User: The target is a GNAT family acetyltransferase from Eubacteriales.

Target sequence: MNNRKSFYDVSSFYNKKAILKCSFKGMRYQVQGVSKEDDEKVLQADVWPEPFCYEKTPLDFHTVKEFEYSEDGLDKVYGWICEQYEARKDEWDFALKNPLDKAKQMGLM

Starting nanobody, numbered sequentially along the chain: QVQLQESGGGLVQAGGSLRLSCAVSGIIFSDLNFYWYRQAPGKQRELVAIILTKDKTDYADSAKGRFTISRDNTKNTVYLQMDNLKPEDTAVYYCNADNASDDYWGQGTQVTVSS

Predicted complex (target, then binder):
């Protein structure tokens, strides 16, 4: 898995409305700050399989979780993404090695 | 601005060969996956070939053994070598590139295979 430093900090990255977009061995992930209706903010983490970008990948293949908008919340984002990688390693390995078969599974071919 | 420019399409007799090129500018070439899609009249666009950032490739069943995707990182260009062409390969061929979040398309190049 990529290291925790590669997720940056809330104060230096997510407060500036930057979006983390990355890949690791068949798993893609995105982390961003999201404003809710009551001026509440969350960190939204989203994981999905290769080979396609966020927009090309059907919603059913995205796994999304929200976390507290804080440095502690970001640490939990990192832990959760690591758990998603390890718990679903066979899914990610399949996508990495068989991108056209993965595309067929997602209905994109 | 990111641009993908296809070339190399045209008219060829069945059994012939063509090499399509996709020249890429305005983005770091080595960070992208590349794809060739095609769309025949009245049909849905279909994925034909893929090349990942580490040069792993895969092909649709209709292309296996006849088509080869490759890239040249020094020329920022992706290729599709098409051999033993058949009339059913007639389509507009599109170059596509993406990474985790970005998706870029070329305008397409016509390939016509006559019997």
């Amino acid at each position: 898995m990529n290291n925790r430093k590669s997720f940056y900090d809330v104060s230096s990255f997510y407060n500036k409305k930057a979006i983390l977009k990355c890949s690791f061995k068949g798993m893609r992930y995105q982390v961003q700050g999201v404003s809710k209706e009551d001026d509440e903010k969350v960190l939204q983490a989203d994981v999905w399989p290769e080979p396609f970008c966020y927009e090309k990948t059907p919603l059913d293949f995205h796994t999304v979780k929200e976390f507290e908008y804080s440095e502690d919340g970001l640490d939990k984002v990192y832990g959760w993404i690591c758990e998603q990688y390890e718990a679903r390693k066979d899914e990610w390995d399949f996508a990495l090695k068989n991108p056209l078969d993965k595309a067929k599974q997602m209905g994109l071919m | 601005q990111v641009q993908l420019q296809e070339s190399g399409g045209g008219l060829v007799q069945a059994g012939g060969s063509l090499r399509l090129s996709c020249a890429v500018s305005g983005i770091i070439f080595s960070d992208l996956n590349f794809y060739w899609y095609r769309q025949a009249p009245g049909k849905q666009r279909e994925l034909v070939a893929i090349i990942l950032t580490k040069d792993k490739t895969d092909y649709a069943d209709s292309a296996k053994g006849r088509f080869t995707i490759s890239r040249d990182n020094t020329k920022n260009t992706v290729y599709l070598q098409m051999d033993n062409l058949k009339p059913e390969d007639t389509a507009v061929y599109y170059c596509n590139a993406d990474n985790a979040s970005d998706d870029y398309w070329g305008q397409g190049t016509q390939v016509t295979v006559s019997s």

Reply: All structures and binding effects here are computed, and would take experiments to confirm.

User: The first round is S101K. Ser101, in the binder's CDR3, rests against the target's Lys21. What happens?

Reply: Predicted binding is essentially unchanged, so the parent sequence stays. Lysine keeps that contact and adds a hydrogen bond through its backbone, with no evident benefit from the longer side chain.

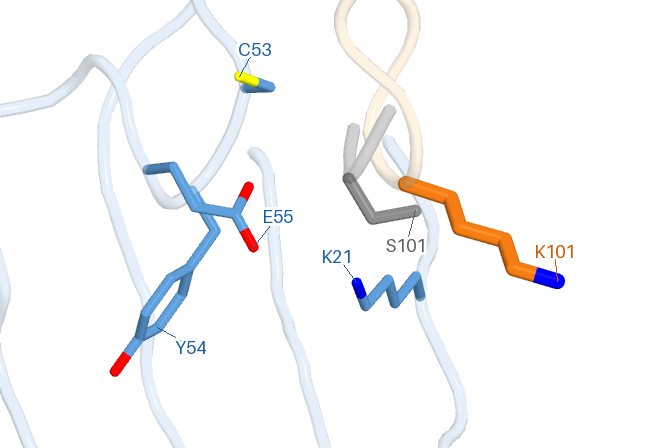
S101K near the target's Lys21 and Tyr54, with the old side chain gray, the new one orange and target residues blue. These views use one predicted model apiece and draw its polar contacts as dashes; the description keeps to bonds found in a majority of the models.

User: And S101Q, at that same Lys21 contact?

Reply: The predicted effect is neutral, and serine stays. Glutamine makes the same contacts as lysine, suggesting that this position tolerates long polar side chains.

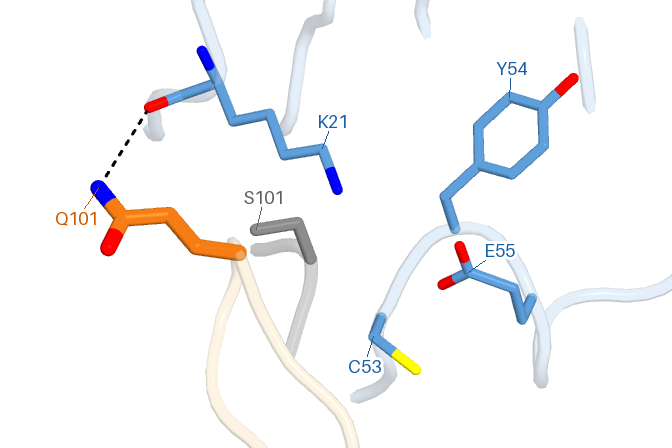
S101Q near the target's Lys21 and Tyr54.

User: Next is N33P with D98S. Asn33 in CDR1 grazes the target's Arg28 and Pro51. Asp98 in CDR3 hydrogen-bonds to the target's Cys53 backbone and forms a salt bridge with its Lys56.

Reply: Predicted binding is weaker, and no reliable pose emerges. Proline could distort CDR1, or serine could be too short to replace aspartate, but their effects can't be separated.

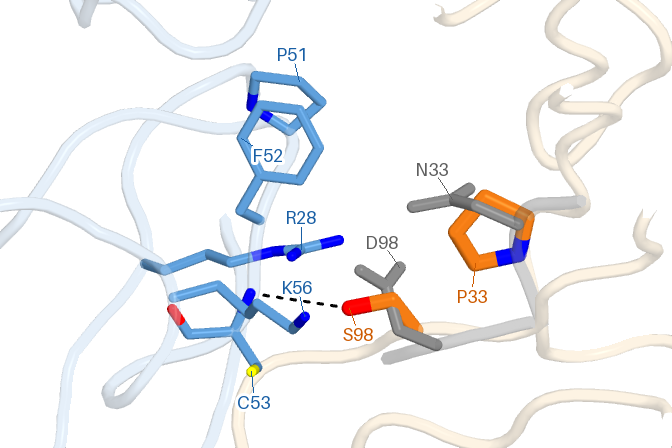
N33P and D98S with the target's Arg28, Pro51, Cys53 and Lys56.

User: What about D98Y with S101T, changing the residues that meet the target's Cys53, Lys56 and Lys21?

Reply: This is expected to be a weaker binder, with no dependable placement on the target. The tyrosine ring may fit poorly beside Cys53, though threonine could also contribute.

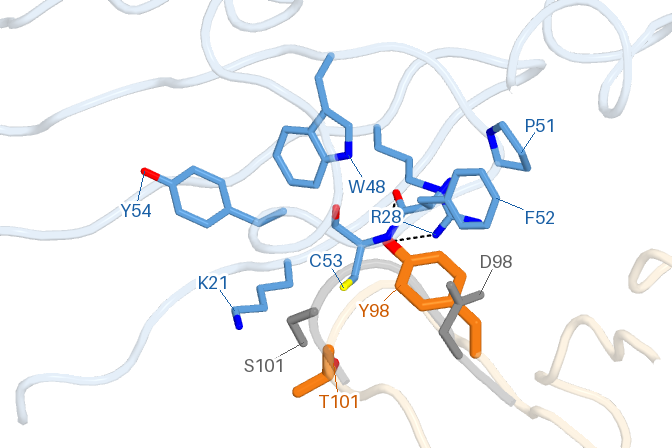
D98Y and S101T with the target's Lys21, Arg28, Phe52 and Cys53.

User: And D98P with S101D, at those same contacts?

Reply: The pair is expected to reduce affinity, and the binding mode is unresolved. Proline offers no polar side chain and restricts the loop, a plausible cost that isn't tested alone.

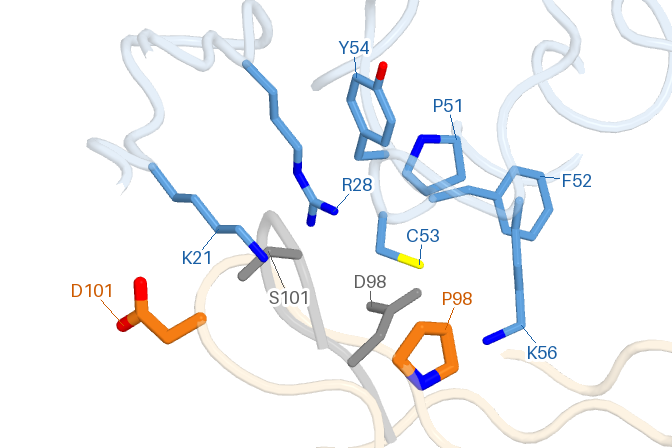
D98P and S101D with the target's Lys21, Cys53 and Lys56.

User: Asp58 in CDR2 lies against Pro99 and Leu100 in a target helix. How does D58F do?

Reply: The predicted effect is negative, so aspartate stays. There is no trustworthy pose to inspect, but the ring may be too large here despite its nonpolar neighbors.

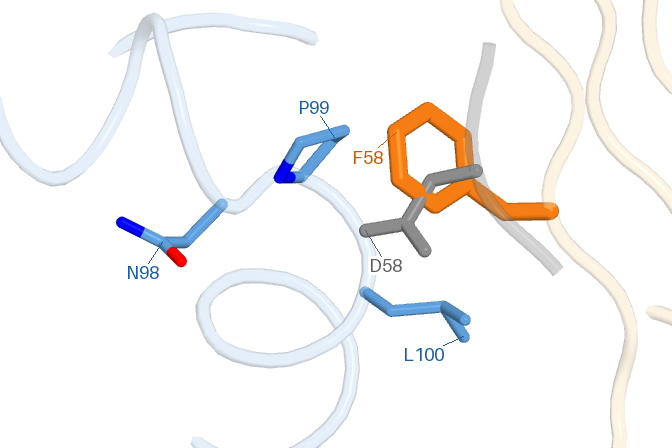
D58F beside the target's Pro99 and Leu100.

User: What if D58R meets that Pro99 and Leu100 patch?

Reply: Predicted binding is reduced, again without a clear pose. Size, shared by arginine and phenylalanine, is a possible cause, and charge reversal may add to it.

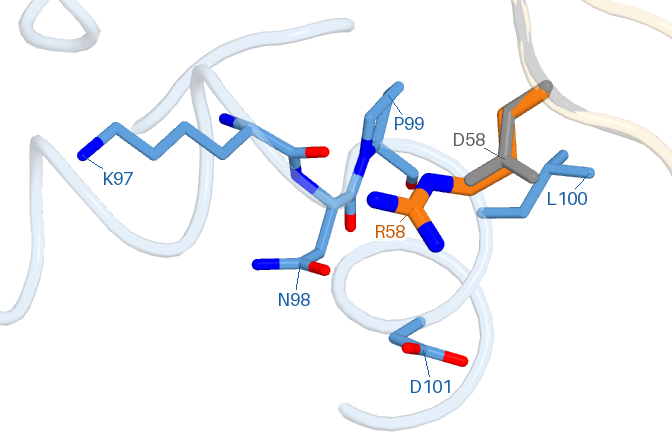
D58R laid onto the parent's pose, near the target's Pro99, Leu100 and Asp101.

User: Now D58V, on that patch, comes with N96W. Asn96 in CDR3 hydrogen-bonds to the target's Lys56.

Reply: Predicted binding is weaker and the placement uncertain, so neither is kept. Both trade a polar side chain for a hydrophobic one, and either could be responsible.

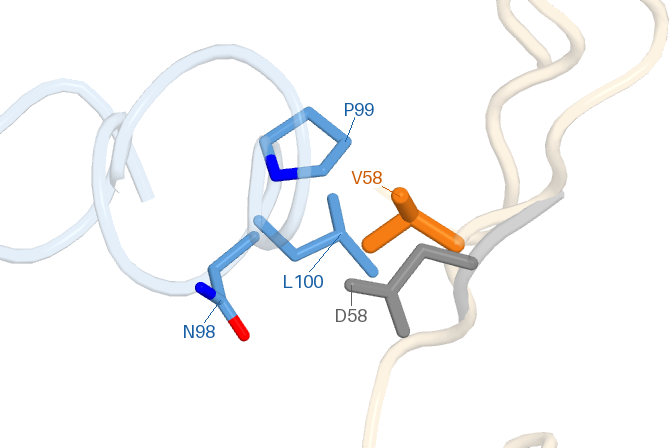
D58V laid onto the parent's pose, beside the target's Pro99 and Leu100.

User: And D58G, removing the side chain that touches Pro99 and Leu100?

Reply: Predicted binding is about the same, and the parent sequence stands. Glycine only brushes the target's Leu100 and Met109, and the binder's Tyr35 loses its hydrogen bond to the target's Pro51 backbone. Empty space seems easier to tolerate here than bulk.

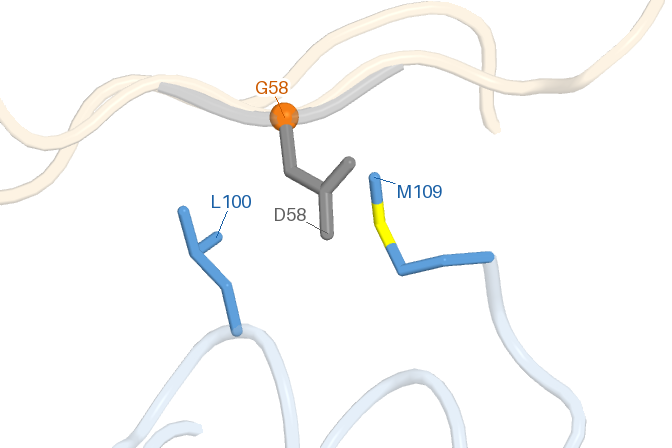
D58G near the target's Leu100 and Met109, with the old binder laid onto the new pose.

User: Lys54 in the binder's CDR2 has no lasting contact with the target. What does K54S do?

Reply: It is expected to enhance affinity, and this becomes the parent sequence. Serine makes no steady contact either, but its surroundings change. The binder's Asn33 now hydrogen-bonds to the target's Glu50, Leu52 meets the target's Leu96, and Asp58 hydrogen-bonds to the target's Leu100 backbone. Asp98 loses its salt bridge to the target's Lys56. The effect looks indirect, perhaps a resettling of CDR2.

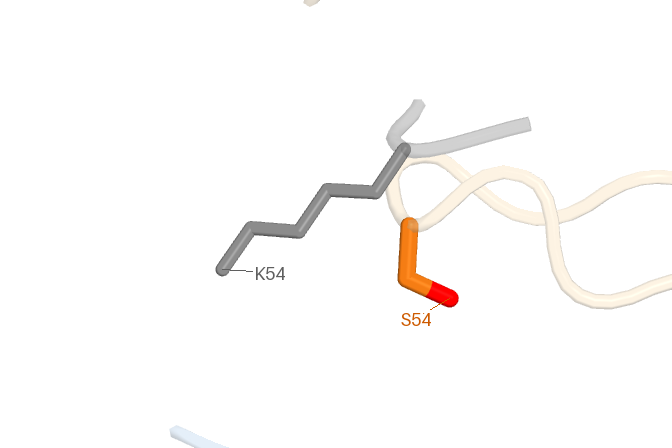
K54S, with no target residue close enough to draw.

User: In this parent, Asp98 forms a salt bridge with the target's Arg28, touches Phe52 and Cys53, and hydrogen-bonds to the Cys53 backbone. What about D98Q?

Reply: Predicted binding is much stronger, and Gln98 is carried forward. It keeps the Phe52 and Cys53 contacts, hydrogen bond included, without the salt bridge. The binder's Ile50 gains contact with the target's Pro51, while Asn96 loses its bond to the target's Lys56 and Ala100 eases away from Cys22 and Arg28. A neutral amide may suit this loop because it can hydrogen-bond without the cost of partly burying a charge.

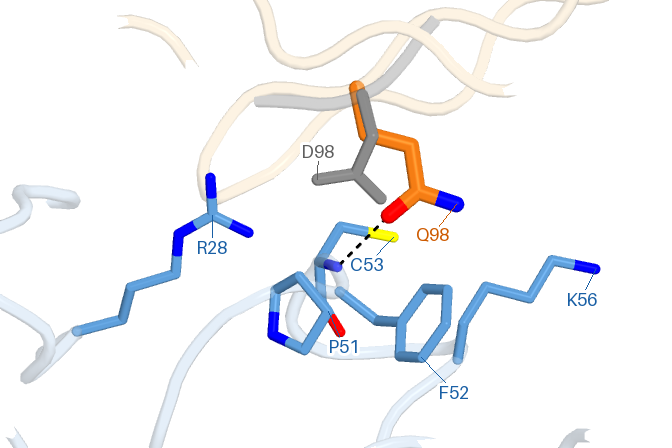
D98Q with the target's Arg28, Phe52, Cys53 and Lys56.

User: Next come Y59L and N99L. Tyr59 in CDR2 skims the target's Leu100, and Asn99 in CDR3 skims its Arg28 and Cys53.

Reply: This is expected to be a much weaker binder, and no credible pose is found. Such light contacts don't explain the loss; either residue might help shape its loop.

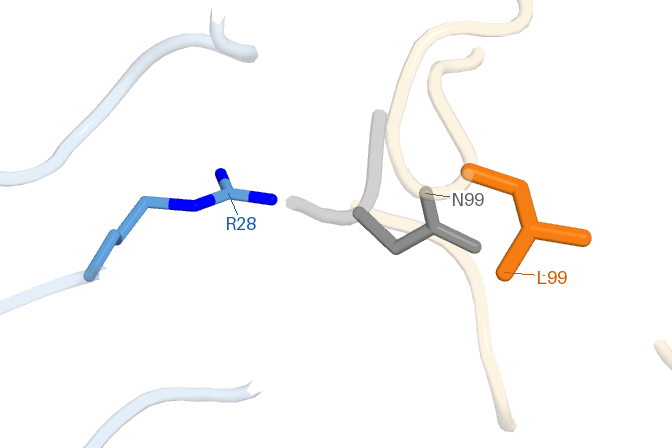
N99L beside the target's Arg28.

User: The binder's Ala100 makes a backbone-to-backbone hydrogen bond with the target's Tyr54. How does A100L fare?

Reply: Predicted binding is reduced, so alanine stays. Leucine keeps the bond and reaches the target's Lys21, Cys22 and Arg28, but the binder's Ile50 and Leu52 lose touch with Pro51 and Leu96, respectively. Extra bulk in CDR3 may tilt CDR2 away.

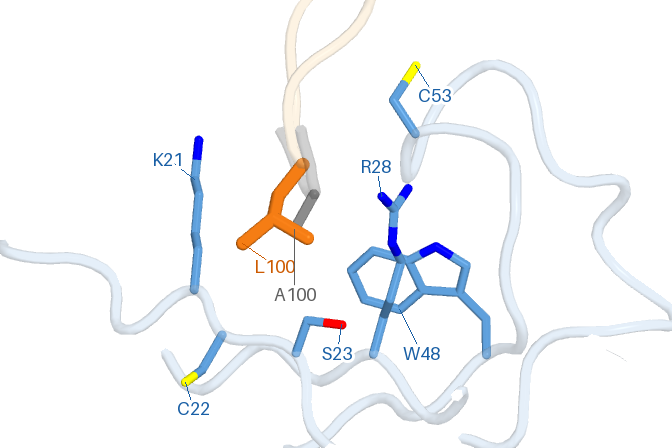
A100L with the target's Lys21, Cys22, Arg28 and Trp48.

User: What about L52K with S101N? The binder's Leu52 nestles against the target's Leu96 and Pro99, and Ser101 against Lys21.

Reply: The predicted effect is strongly negative, with no settled pose. A charge on that hydrophobic patch is the likelier cause, since position 101 tolerated other polar residues, but neither substitution is isolated.

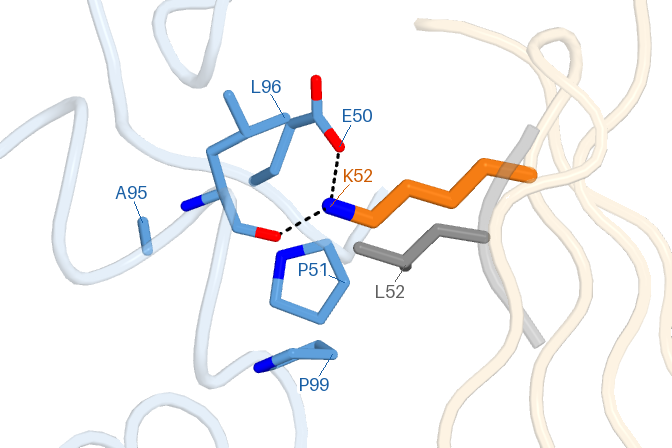
L52K with the target's Pro51, Leu96 and Pro99.

User: Asp102 in CDR3 only grazes the target's Cys53. And D102L?

Reply: Predicted binding is weaker, so it is dropped. Leucine grazes Cys53 in the same way, and the contacts offer no explanation.

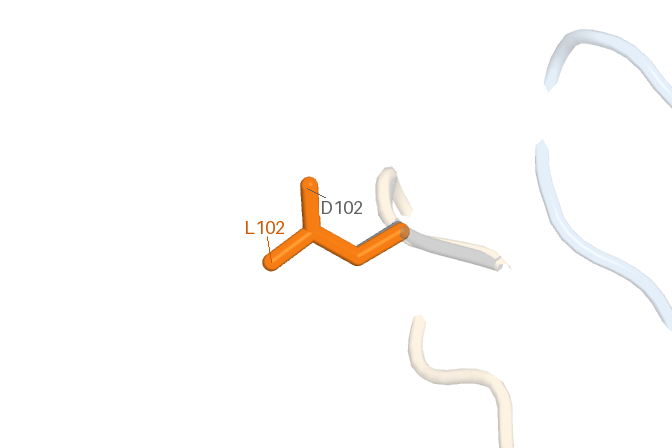
D102L, with no target residue near enough to show.

User: Now Q98D with A100L. Gln98 holds the target's Phe52 and Cys53, and Ala100 bonds to its Tyr54 backbone.

Reply: The pair is expected to reduce affinity sharply. Both residues keep those contacts, and leucine again reaches Lys21, Cys22 and Arg28. The binder's Asp98 and Asn96 bond to the target's Lys56, and the binder's own Lys56 touches Pro99. However, Asn33, Ile50 and Leu52 lose their contacts with the target's Glu50, Pro51 and Leu96. The drop exceeds that of A100L alone, which supports glutamine over aspartate despite the salt bridge.

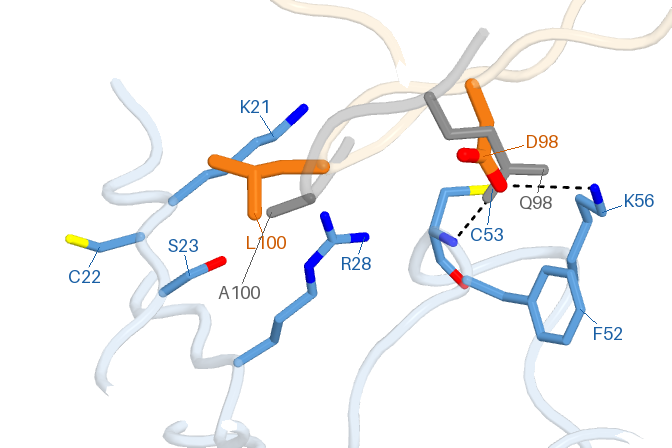
Q98D and A100L with the target's Lys21, Arg28, Cys53 and Lys56.

User: How about Y35M with Y59I? Tyr35 in CDR1 hydrogen-bonds to the target's Pro51 backbone and leans on Phe52, while Tyr59 skims Leu100.

Reply: Predicted binding is improved, and both enter the parent sequence. Met35 keeps the Phe52 contact without the hydrogen bond, and Ile59 still just skims Leu100. The binder's framework Tyr37 now hydrogen-bonds to the target's Lys56, while Asp103 loses its contact and salt bridge there. Flexible methionine may fit the aromatic ring well, but the credit belongs to the pair.

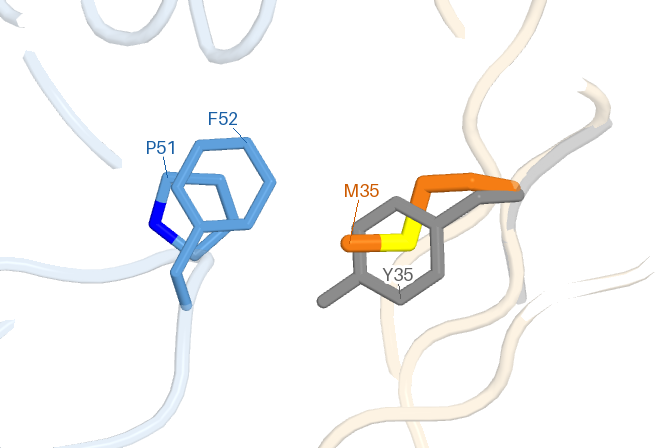
Y35M beside the target's Pro51 and Phe52.

User: And D58A with S101D? Asp58 touches the target's Pro99 and Leu100 and hydrogen-bonds to the Leu100 backbone; Ser101 touches Lys21.

Reply: The predicted effect is negative, so the parent sequence is retained. Alanine keeps only the nonpolar Leu100 contact. Asp101 forms a salt bridge with the target's Lys21, and Asp103 regains one with its Lys56. Losing Asp58's hydrogen bond, absent when glycine was tolerated, may outweigh these, though Asp101 could itself be costly.

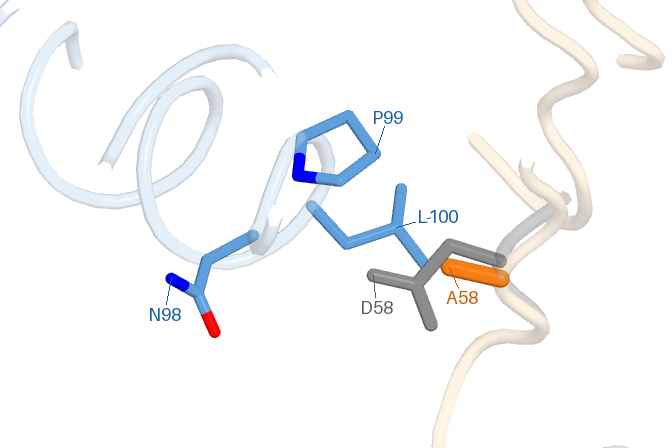
D58A beside the target's Pro99 and Leu100.

User: Which design is best overall, and what does this target want?

Reply: The best carries Y35M, K54S, Y59I and D98Q. It has a confidently modelled interface and is expected to be a much stronger binder than the starting nanobody.

Final sequence: QVQLQESGGGLVQAGGSLRLSCAVSGIIFSDLNFMWYRQAPGKQRELVAIILTSDKTDIADSAKGRFTISRDNTKNTVYLQMDNLKPEDTAVYYCNAQNASDDYWGQGTQVTVSS

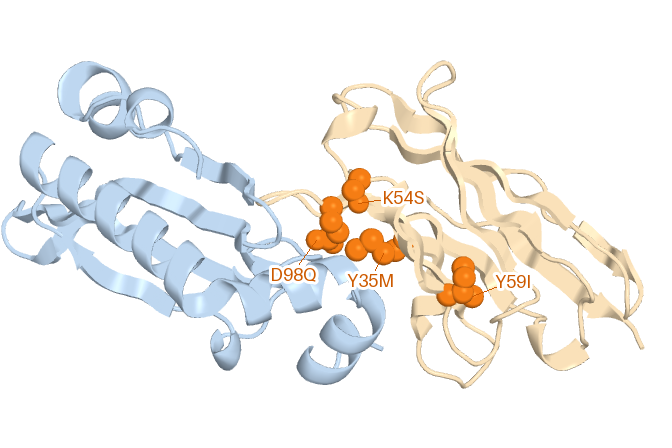
The final complex, with the target pale blue, the binder pale orange and side chains that differ from the start as orange spheres.

At the target's loop from Glu50 to Cys53, the predictions favor neutral binder side chains: Gln98 bonding to the Cys53 backbone, Asn33 bonding to Glu50 and the Pro51 backbone, and Met35, selected together with Ile59, against Phe52. Nearby, a small Ala100 pairs with the target's Tyr54 backbone, and Tyr37 bonds to its Lys56.

The target's nonpolar Leu96, Pro99, Leu100 and Met109 are covered by the binder's hydrophobic Leu47, Ile50 and Leu52, with a compact Asp58 bonding to the Leu100 backbone. Serine is preferred to lysine at binder position 54, while 101 accepts serine, lysine or glutamine.

The predictions disfavor bulk at binder positions 58 and 100, aspartate at 98, leucine at 102 and, less certainly, a charge at 52. Added salt bridges or contacts bring no predicted gain in the variants that give up others around the target's Pro51, Leu96 or Leu100.